Interviewer: The target is the flagellar protein FliJ from Gammaproteobacteria.

Target sequence: MAEHGALATLKDLAEKEVEDAARLLGEMRRGCQQAEEQLKMLIDYQNEYRNNLNSDMSAGITSNRWINYQQFIQTLEKAITQHRQQLNQWTQKVDIALNSWREKKQRLQAWQTLQERQSTAALLAENRLDQKKMDEFAQRAAMRKPE

Starting minibinder: MSDDDDDDDDEERERLEKLFIVLKILVEVFADELEENGTDNEEILDLLSSLYDLLRRANRVRDEDDEEFEETLQQIRRVLIKAEKELEAEEEDD

Predicted starting complex, target first:
């Protein structure tokens, strides 16, 4: 009984740790997805912008338009470089959170296994008690049969 | 079957929406750079304030007037380029 109570407490704590780890993992995945989306938007836009520049060069671009294209491409490149670093950091955060969730989940499974062993042992003890009761009833029934 | 394929209202709208999203990201990157550097140049900070005002205007007109929306986005781009040039000049020399 006392061991059953302590095991239930340990299992409850492990369940909370899994829940907390899952919540953190979800937050890290959402941040990573947002970083991926922003990086994709920047890269796609830079590619379109370069295509427009190539088309304008074929049609005869002025020096001022060329300078403006180049300056904005540099602005995009700076932001893309920063977002690649941010995405790498988010990927690392997701990996750390996933590993933490896996460790917490594994610990919970260990307590669940011990709980199953304890339940099996209790069932076996109950079956032995029931067998004793059946033996006692059979012995009492044999005494009543002369009656 | 119509030549509405050349009427790229959906394509032009999509292009303007992409530019708007990109410009919001770029202004945020610039603001983060100013904060990280501890920039206190009033002229540069005024340019950042103007960029936020223009972003609010762009959001206000984005569904109402395509020509004004595009003009506002182009102004944001020009102001951002100017602000980055002024920041680069400050960082390189005294």
């Amino acid at each position: 009984m006392a061991e059953h109570g302590a095991l239930a407490t340990l299992k409850d704590l492990a369940e909370k740790e899994v829940e907390d780890a899952a919540r953190l993992l979800g937050e890290m995945r959402r941040g990573c997805q947002q970083a991926e989306e922003q990086l994709k938007m920047l890269i796609d836009y830079q590619n379109e912008y370069r295509n427009n520049l190539n088309s304008d060069m074929s049609a005869g671009i002025t020096s001022n338009r060329w300078i403006n294209y180049q300056q904005f491409i540099q602005t995009l490149e700076k932001a893309i470089t920063q977002h690649r670093q941010q995405l790498n950091q988010w990927t690392q955060k997701v990996d750390i959170a996933l590993n933490s969730w896996r460790e917490k989940k594994q610990r919970l499974q260990a307590w669940q296994t011990l709980q199953e062993r304890q339940s099996t042992a209790a069932l076996l003890a109950e079956n032995r008690l029931d067998q004793k009761k059946m033996d006692e009833f059979a012995q009492r029934a044999a005494m009543r049969k002369p009656e | 079957m119509s030549d509405d394929d050349d009427d790229d209202d959906d394509e032009e709208r999509e292009r303007l929406e992409k530019l708007f999203i990109v410009l919001k990201i770029l202004v945020e990157v610039f603001a983060d750079e100013l904060e990280e550097n501890g920039t206190d140049n009033e002229e540069i900070l005024d340019l950042l304030s103007s960029l936020y005002d223009l972003l609010r205007r762009a959001n206000r007109v984005r569904d109402e007037d395509d020509e004004e929306f595009e003009e506002t986005l182009q102004q944001i781009r020009r102001v951002l380029i100017k602000a980055e040039k002024e920041l680069e000049a400050e960082e390189e020399d005294d």

All structures and binding changes here are computed predictions, not measurements.

Is the binder's E84Q mutant predicted to be a weaker or stronger partner for FliJ?

Designer: Apparently neither. Glu84 only grazes the target's Thr75 and Lys78, whereas glutamine rests against Thr75 and hydrogen-bonds to it. The extra bond brings no evident gain, so the starting design remains the parent sequence.

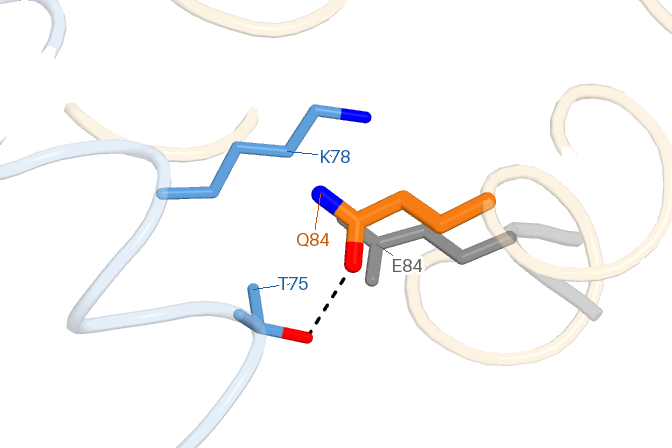
E84Q beside target Thr75 and Lys78, with the old side chain gray, the new one orange and target residues blue. Dashes in these pictures mark polar contacts in a single prediction; only those that persist from model to model count as bonds in the text.

Interviewer: Are K18N and R77Y together expected to increase affinity?

Designer: No; a decrease is expected. In the parent, Lys18 lies against FliJ's Tyr45 and forms a salt bridge with its Glu48, while Arg77 hydrogen-bonds to the target's Tyr49 and touches its Phe72. The mutant cannot be placed reliably, so its contacts are unknown and neither mutation can be singled out.

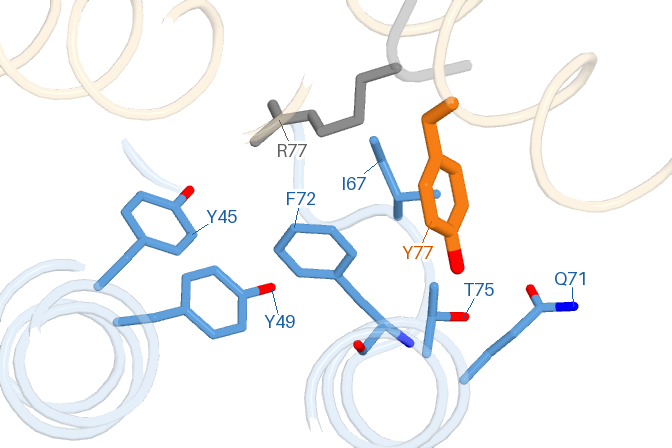
R77Y with target residues including Tyr45, Tyr49 and Phe72.

Interviewer: Is predicted binding enhanced by E33F?

Designer: No, diminished. Glu33 forms a salt bridge with FliJ's Lys78, while phenylalanine merely brushes the target's Gln82. The mutation probably gives up a useful charge pair without burying the ring in return.

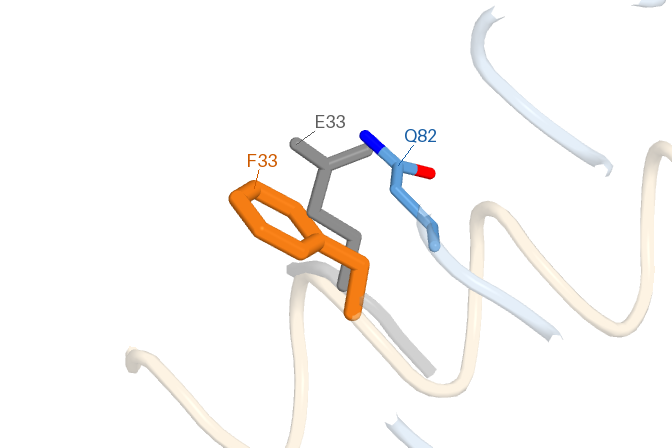
E33F near target Gln82, with the old binder laid onto the new pose.

Interviewer: Explain what I25L does to binding.

Designer: It enhances predicted binding, and this mutant becomes the parent sequence. In the binder's first helix, both side chains nestle against FliJ's Gln38 and Leu42, so the contacts alone don't explain the gain. Leucine branches farther from the backbone and may suit the helix and this surface better.

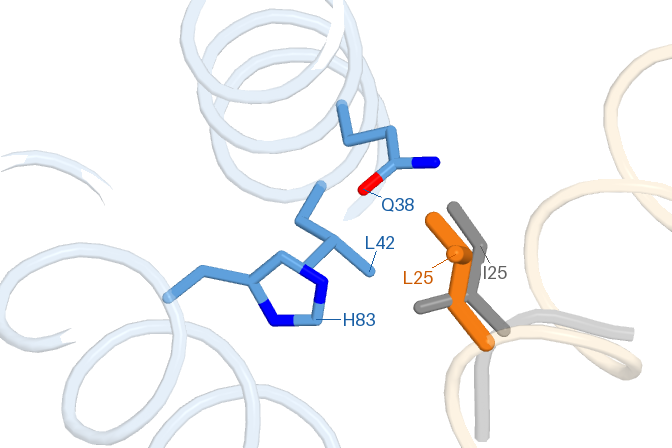
I25L with target Gln38, Leu42 and His83.

Interviewer: Do L45Q and E92A make a weaker or stronger partner?

Designer: Stronger, the prediction suggests, and both are carried forward. Binder positions 45, in the second helix, and 92, in the third, make no lasting contact with FliJ before or after. The interface offers no explanation, and the credit belongs to the pair.

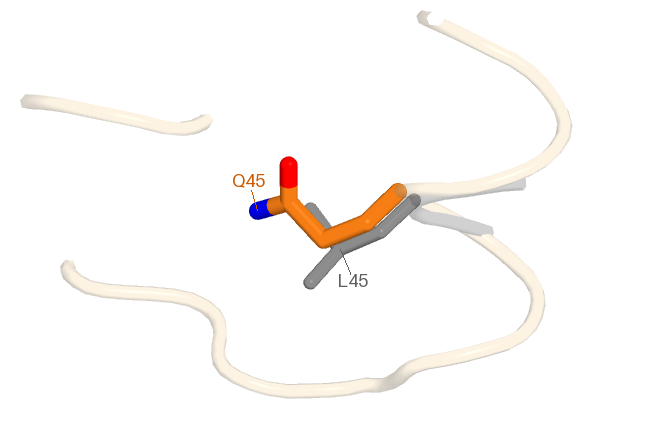
L45Q, with no target residue close enough to draw.

Interviewer: Is L26M with V29A expected to increase affinity?

Designer: Yes, an increase is expected, and both join the parent sequence. Met26 keeps leucine's contacts with FliJ's Phe72, Thr75 and Leu76 and also reaches its Ala79. Ala29, like valine, sits against the target's Ala79 and Gln82. Nearby, binder Leu25 gains contact with target Met41 and a backbone hydrogen bond to target His83, and binder Asp32 meets Gln82. A flexible methionine beside a smaller neighbor may let the helix settle closer, though neither mutation is tested alone.

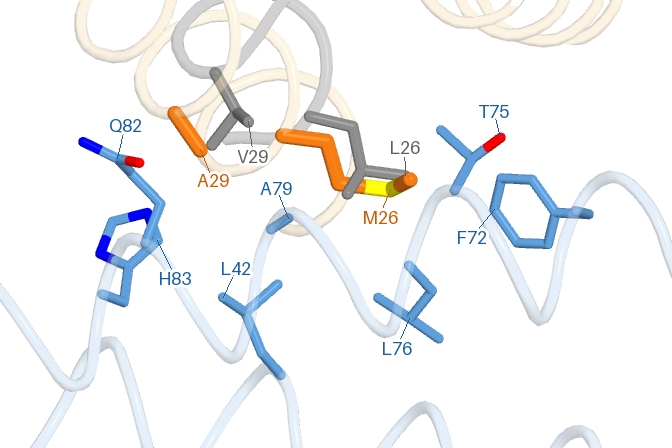
L26M and V29A with target residues including Phe72, Leu76, Ala79 and Gln82.

Interviewer: Is modelled binding enhanced by E36Q with D66V?

Designer: No, essentially unaltered, so neither is kept. Glutamine at 36 hydrogen-bonds to FliJ's Gln82 just as glutamate does, suggesting that the charge is dispensable. Binder position 66 has no stable target contact either way.

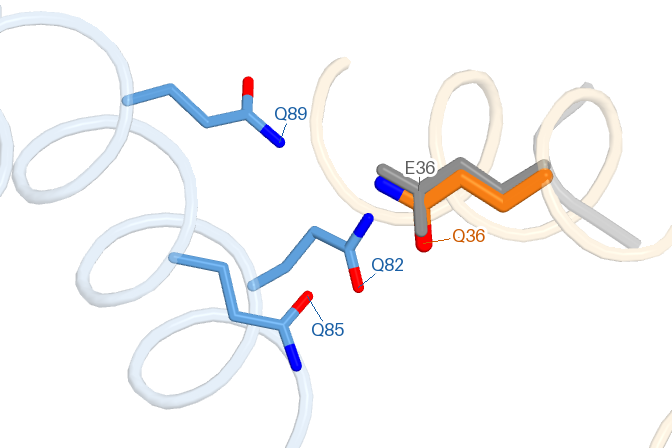
E36Q with target Gln82, Gln85 and Gln89.

Interviewer: Explain what E28Y and A29Q do together.

Designer: They impair predicted binding. Tyr28 loses glutamate's faint contact with FliJ's His83. Gln29 hydrogen-bonds to that histidine and still meets target Gln82, but leaves target Ala79. Binder Glu33 gains a hydrogen bond to Gln82, yet binder Leu25 loses its hold on His83 and binder Asp32 no longer rests on Gln82. Added bulk at 29 may disturb the close fit, although Tyr28 could contribute.

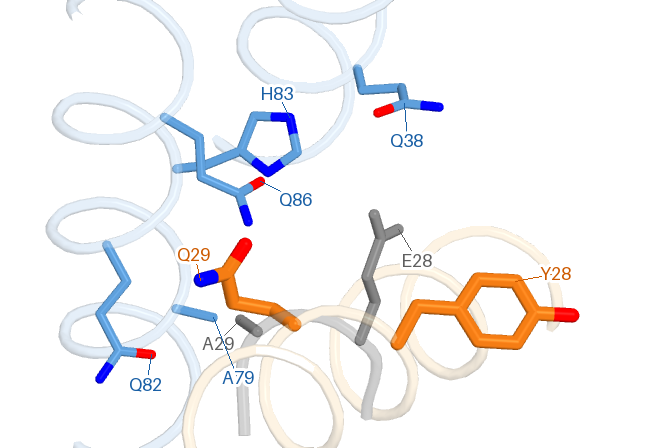
A29Q and E28Y with target residues including Ala79, Gln82 and His83.

Interviewer: Is the mutant with L25V and E84S a weaker or stronger partner?

Designer: Far weaker, according to the prediction. Leu25 touches FliJ's Gln38, Met41, Leu42 and His83; the shorter valine keeps only Leu42, though binder Ile21 picks up Met41. In this parent, Glu84 forms a salt bridge with target Lys78, while serine only skims target Thr75. Either loss could matter.

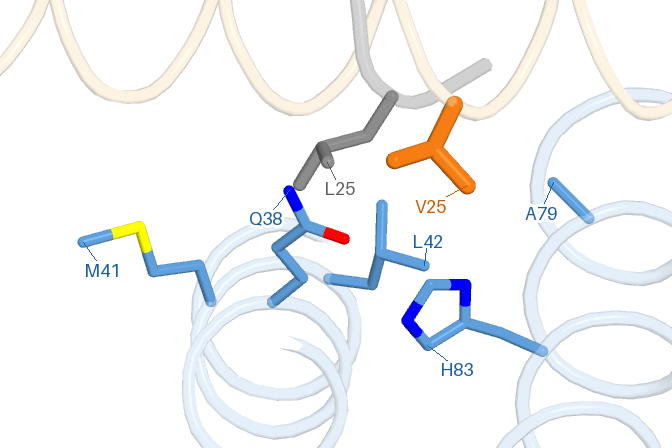
L25V with target Gln38, Met41, Leu42, Ala79 and His83.

Interviewer: Is E88D expected to increase affinity?

Designer: No; no change is expected, and the parent stands. Aspartate is one carbon shorter than glutamate but still makes the salt bridge from the binder's third helix to FliJ's Lys78.

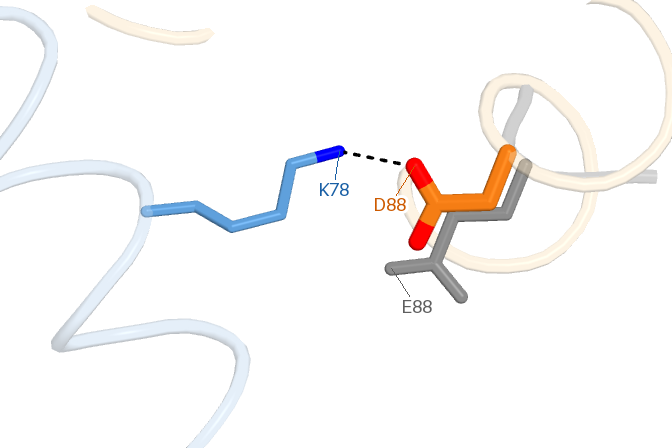
E88D with target Lys78.

Interviewer: Is predicted binding enhanced by combining E84Q and E88D?

Designer: No, it is much the same. Gln84 trades the salt bridge for packing against FliJ's Thr75 and Lys78, while Asp88 keeps its charge pairing. The binder's Leu23, Leu25 and Asp32 lose some packing without evident cost. The remaining acidic side chains may be enough for that lysine.

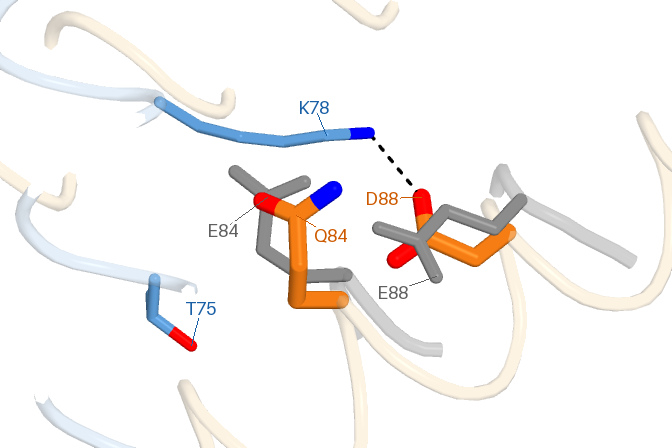
E84Q and E88D with target Thr75 and Lys78.

Interviewer: Explain what A29R does to binding.

Designer: It impairs binding in the model. Arginine still touches FliJ's Ala79 and Gln82 and adds a hydrogen bond to its Gln86, while binder Val22 reaches target Leu42. However, binder Leu25 loses target Met41 and the backbone bond to His83, and binder Met26 loses Ala79. As with glutamine, a long side chain here seems to gain its own bond at its neighbors' expense.

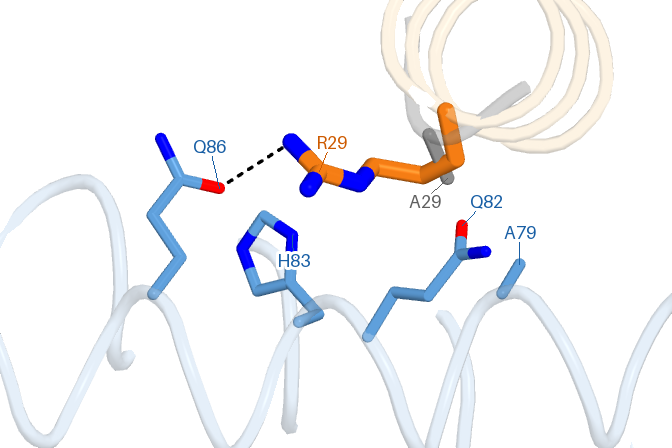
A29R with target Ala79, Gln82, His83 and Gln86.

Interviewer: Do Q74D and R77A give a weaker or stronger predicted partner?

Designer: Apparently neither, so the parent stays. Binder position 74 has no persistent target contact in either form. Ala77 gives up arginine's hydrogen bond to FliJ's Tyr49 but still touches its Phe72, suggesting that the bond contributes little.

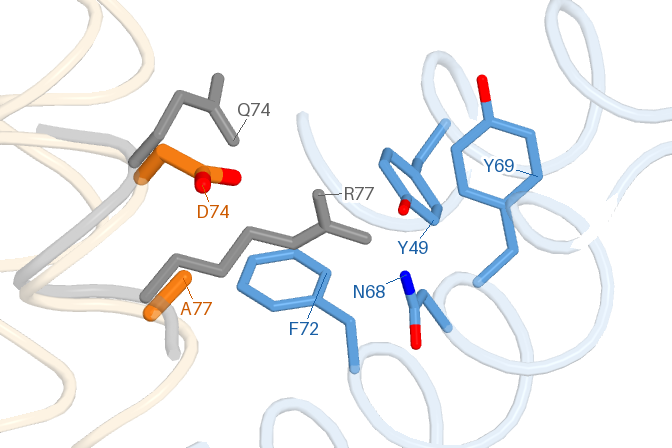
R77A and Q74D with target Tyr49, Asn68, Tyr69 and Phe72.

Interviewer: Is R62K expected to increase affinity?

Designer: No; it should stay about level. This swap in the binder's second helix preserves the positive charge, and neither side chain engages FliJ steadily. Binder Leu25 slips off target Met41, apparently harmlessly.

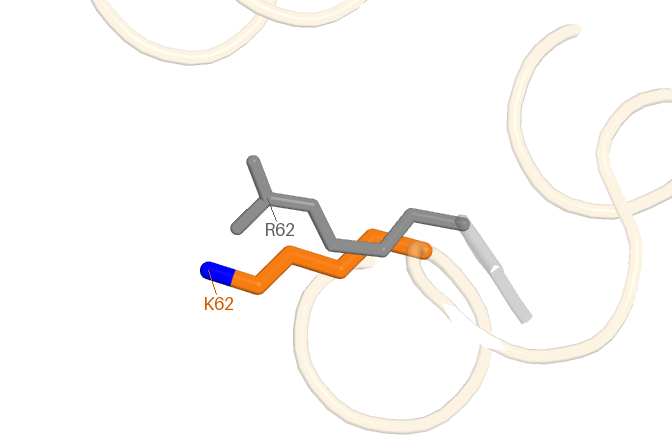
R62K, with no target residue near enough to show.

Interviewer: Is computed binding enhanced by E28S with R77A?

Designer: No, essentially unaltered. Ser28 drops a marginal contact with FliJ's His83. Ala77 again loses the bond to target Tyr49 while staying against target Phe72, although binder Leu23 leaves that ring. Neither original side chain looks essential.

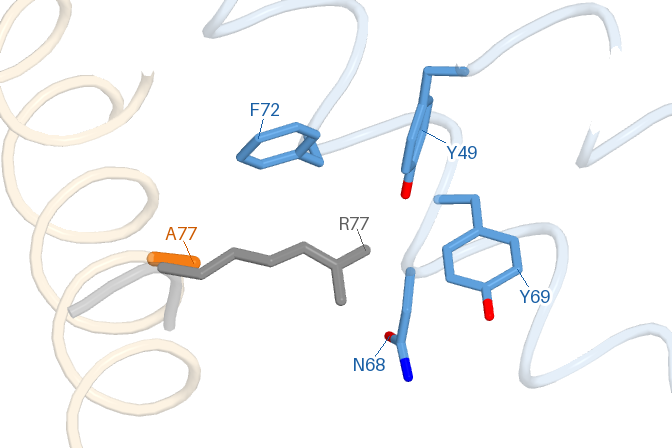
R77A with target Tyr49, Asn68, Tyr69 and Phe72.

Interviewer: Explain what D32N and R77V do together.

Designer: They leave predicted binding about unchanged. Hydrogen bonds to FliJ's Gln86 and Tyr49 disappear, but Asn32 still lies against its Gln82 and Val77 against its Phe72. Binder Glu88 adds packing with target Lys78, and binder Leu23 loses Phe72. These polar bonds may be worth little because water can replace them.

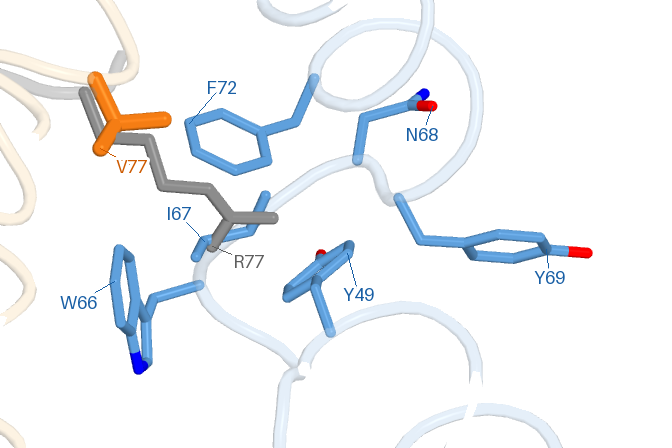
R77V with target residues including Tyr49, Trp66 and Phe72.

Interviewer: Is the mutant with V22D and K85E a weaker or stronger partner?

Designer: Far weaker, the model indicates, and it finds no dependable bound arrangement. In the parent, Val22 sits against FliJ's Tyr45 and Lys85 against its Gln71. Burying aspartate's charge against an aromatic ring is plausibly costly, but the charge reversal at 85 could also contribute.

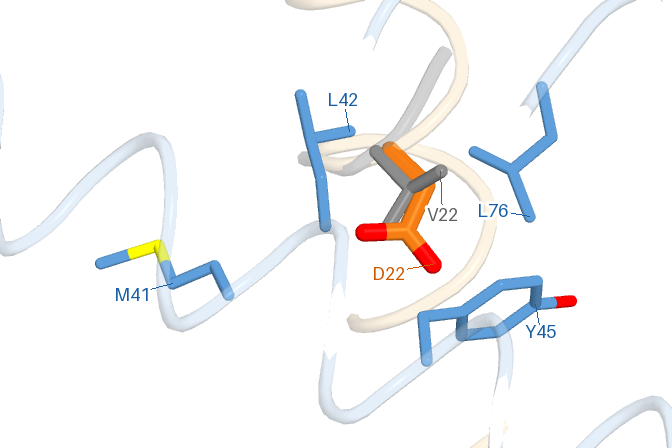
V22D near target Met41, Leu42, Tyr45 and Leu76, with the mutant laid onto the earlier design's pose.

Interviewer: Which design comes out best overall?

Designer: The one carrying I25L, L26M, V29A, L45Q and E92A. It is predicted to bind far better than the starting design, with a confidently modelled interface.

Its sequence is: MSDDDDDDDDEERERLEKLFIVLKLMVEAFADELEENGTDNEEIQDLLSSLYDLLRRANRVRDEDDEEFEETLQQIRRVLIKAEKELEAEEADD

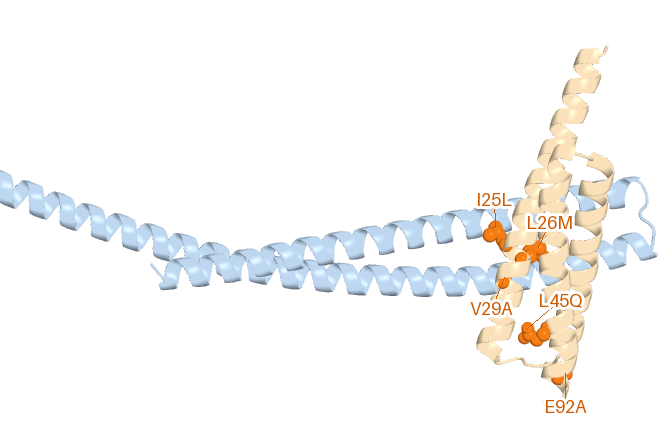
The final complex, with the target pale blue, the binder pale orange and side chains that differ from the start as orange spheres.

Interviewer: What does this target want from a binder?

Designer: The predictions favor a closely fitting nonpolar face on the binder's first helix. Leu19 and Val22 cover FliJ's Tyr45, Leu25 spans its Gln38, Met41, Leu42 and His83, and Met26 with a small Ala29 follows its helix from Phe72 to Gln82. From the binder's third helix, Leu80 and Ile81 add packing around target Thr75 and Phe72.

They also favor acidic side chains near FliJ's Lys78, particularly binder Glu33; position 84 tolerates glutamine and 88 aspartate. Hydrogen bonds from binder positions 32 and 77 appear optional.

They argue against long side chains at 29 and phenylalanine at 33. On the evidence of paired mutations only, they also discourage L25V with E84S, V22D with K85E, and K18N with R77Y. Overall, they favor preserving snug packing over adding a hydrogen bond that disturbs it.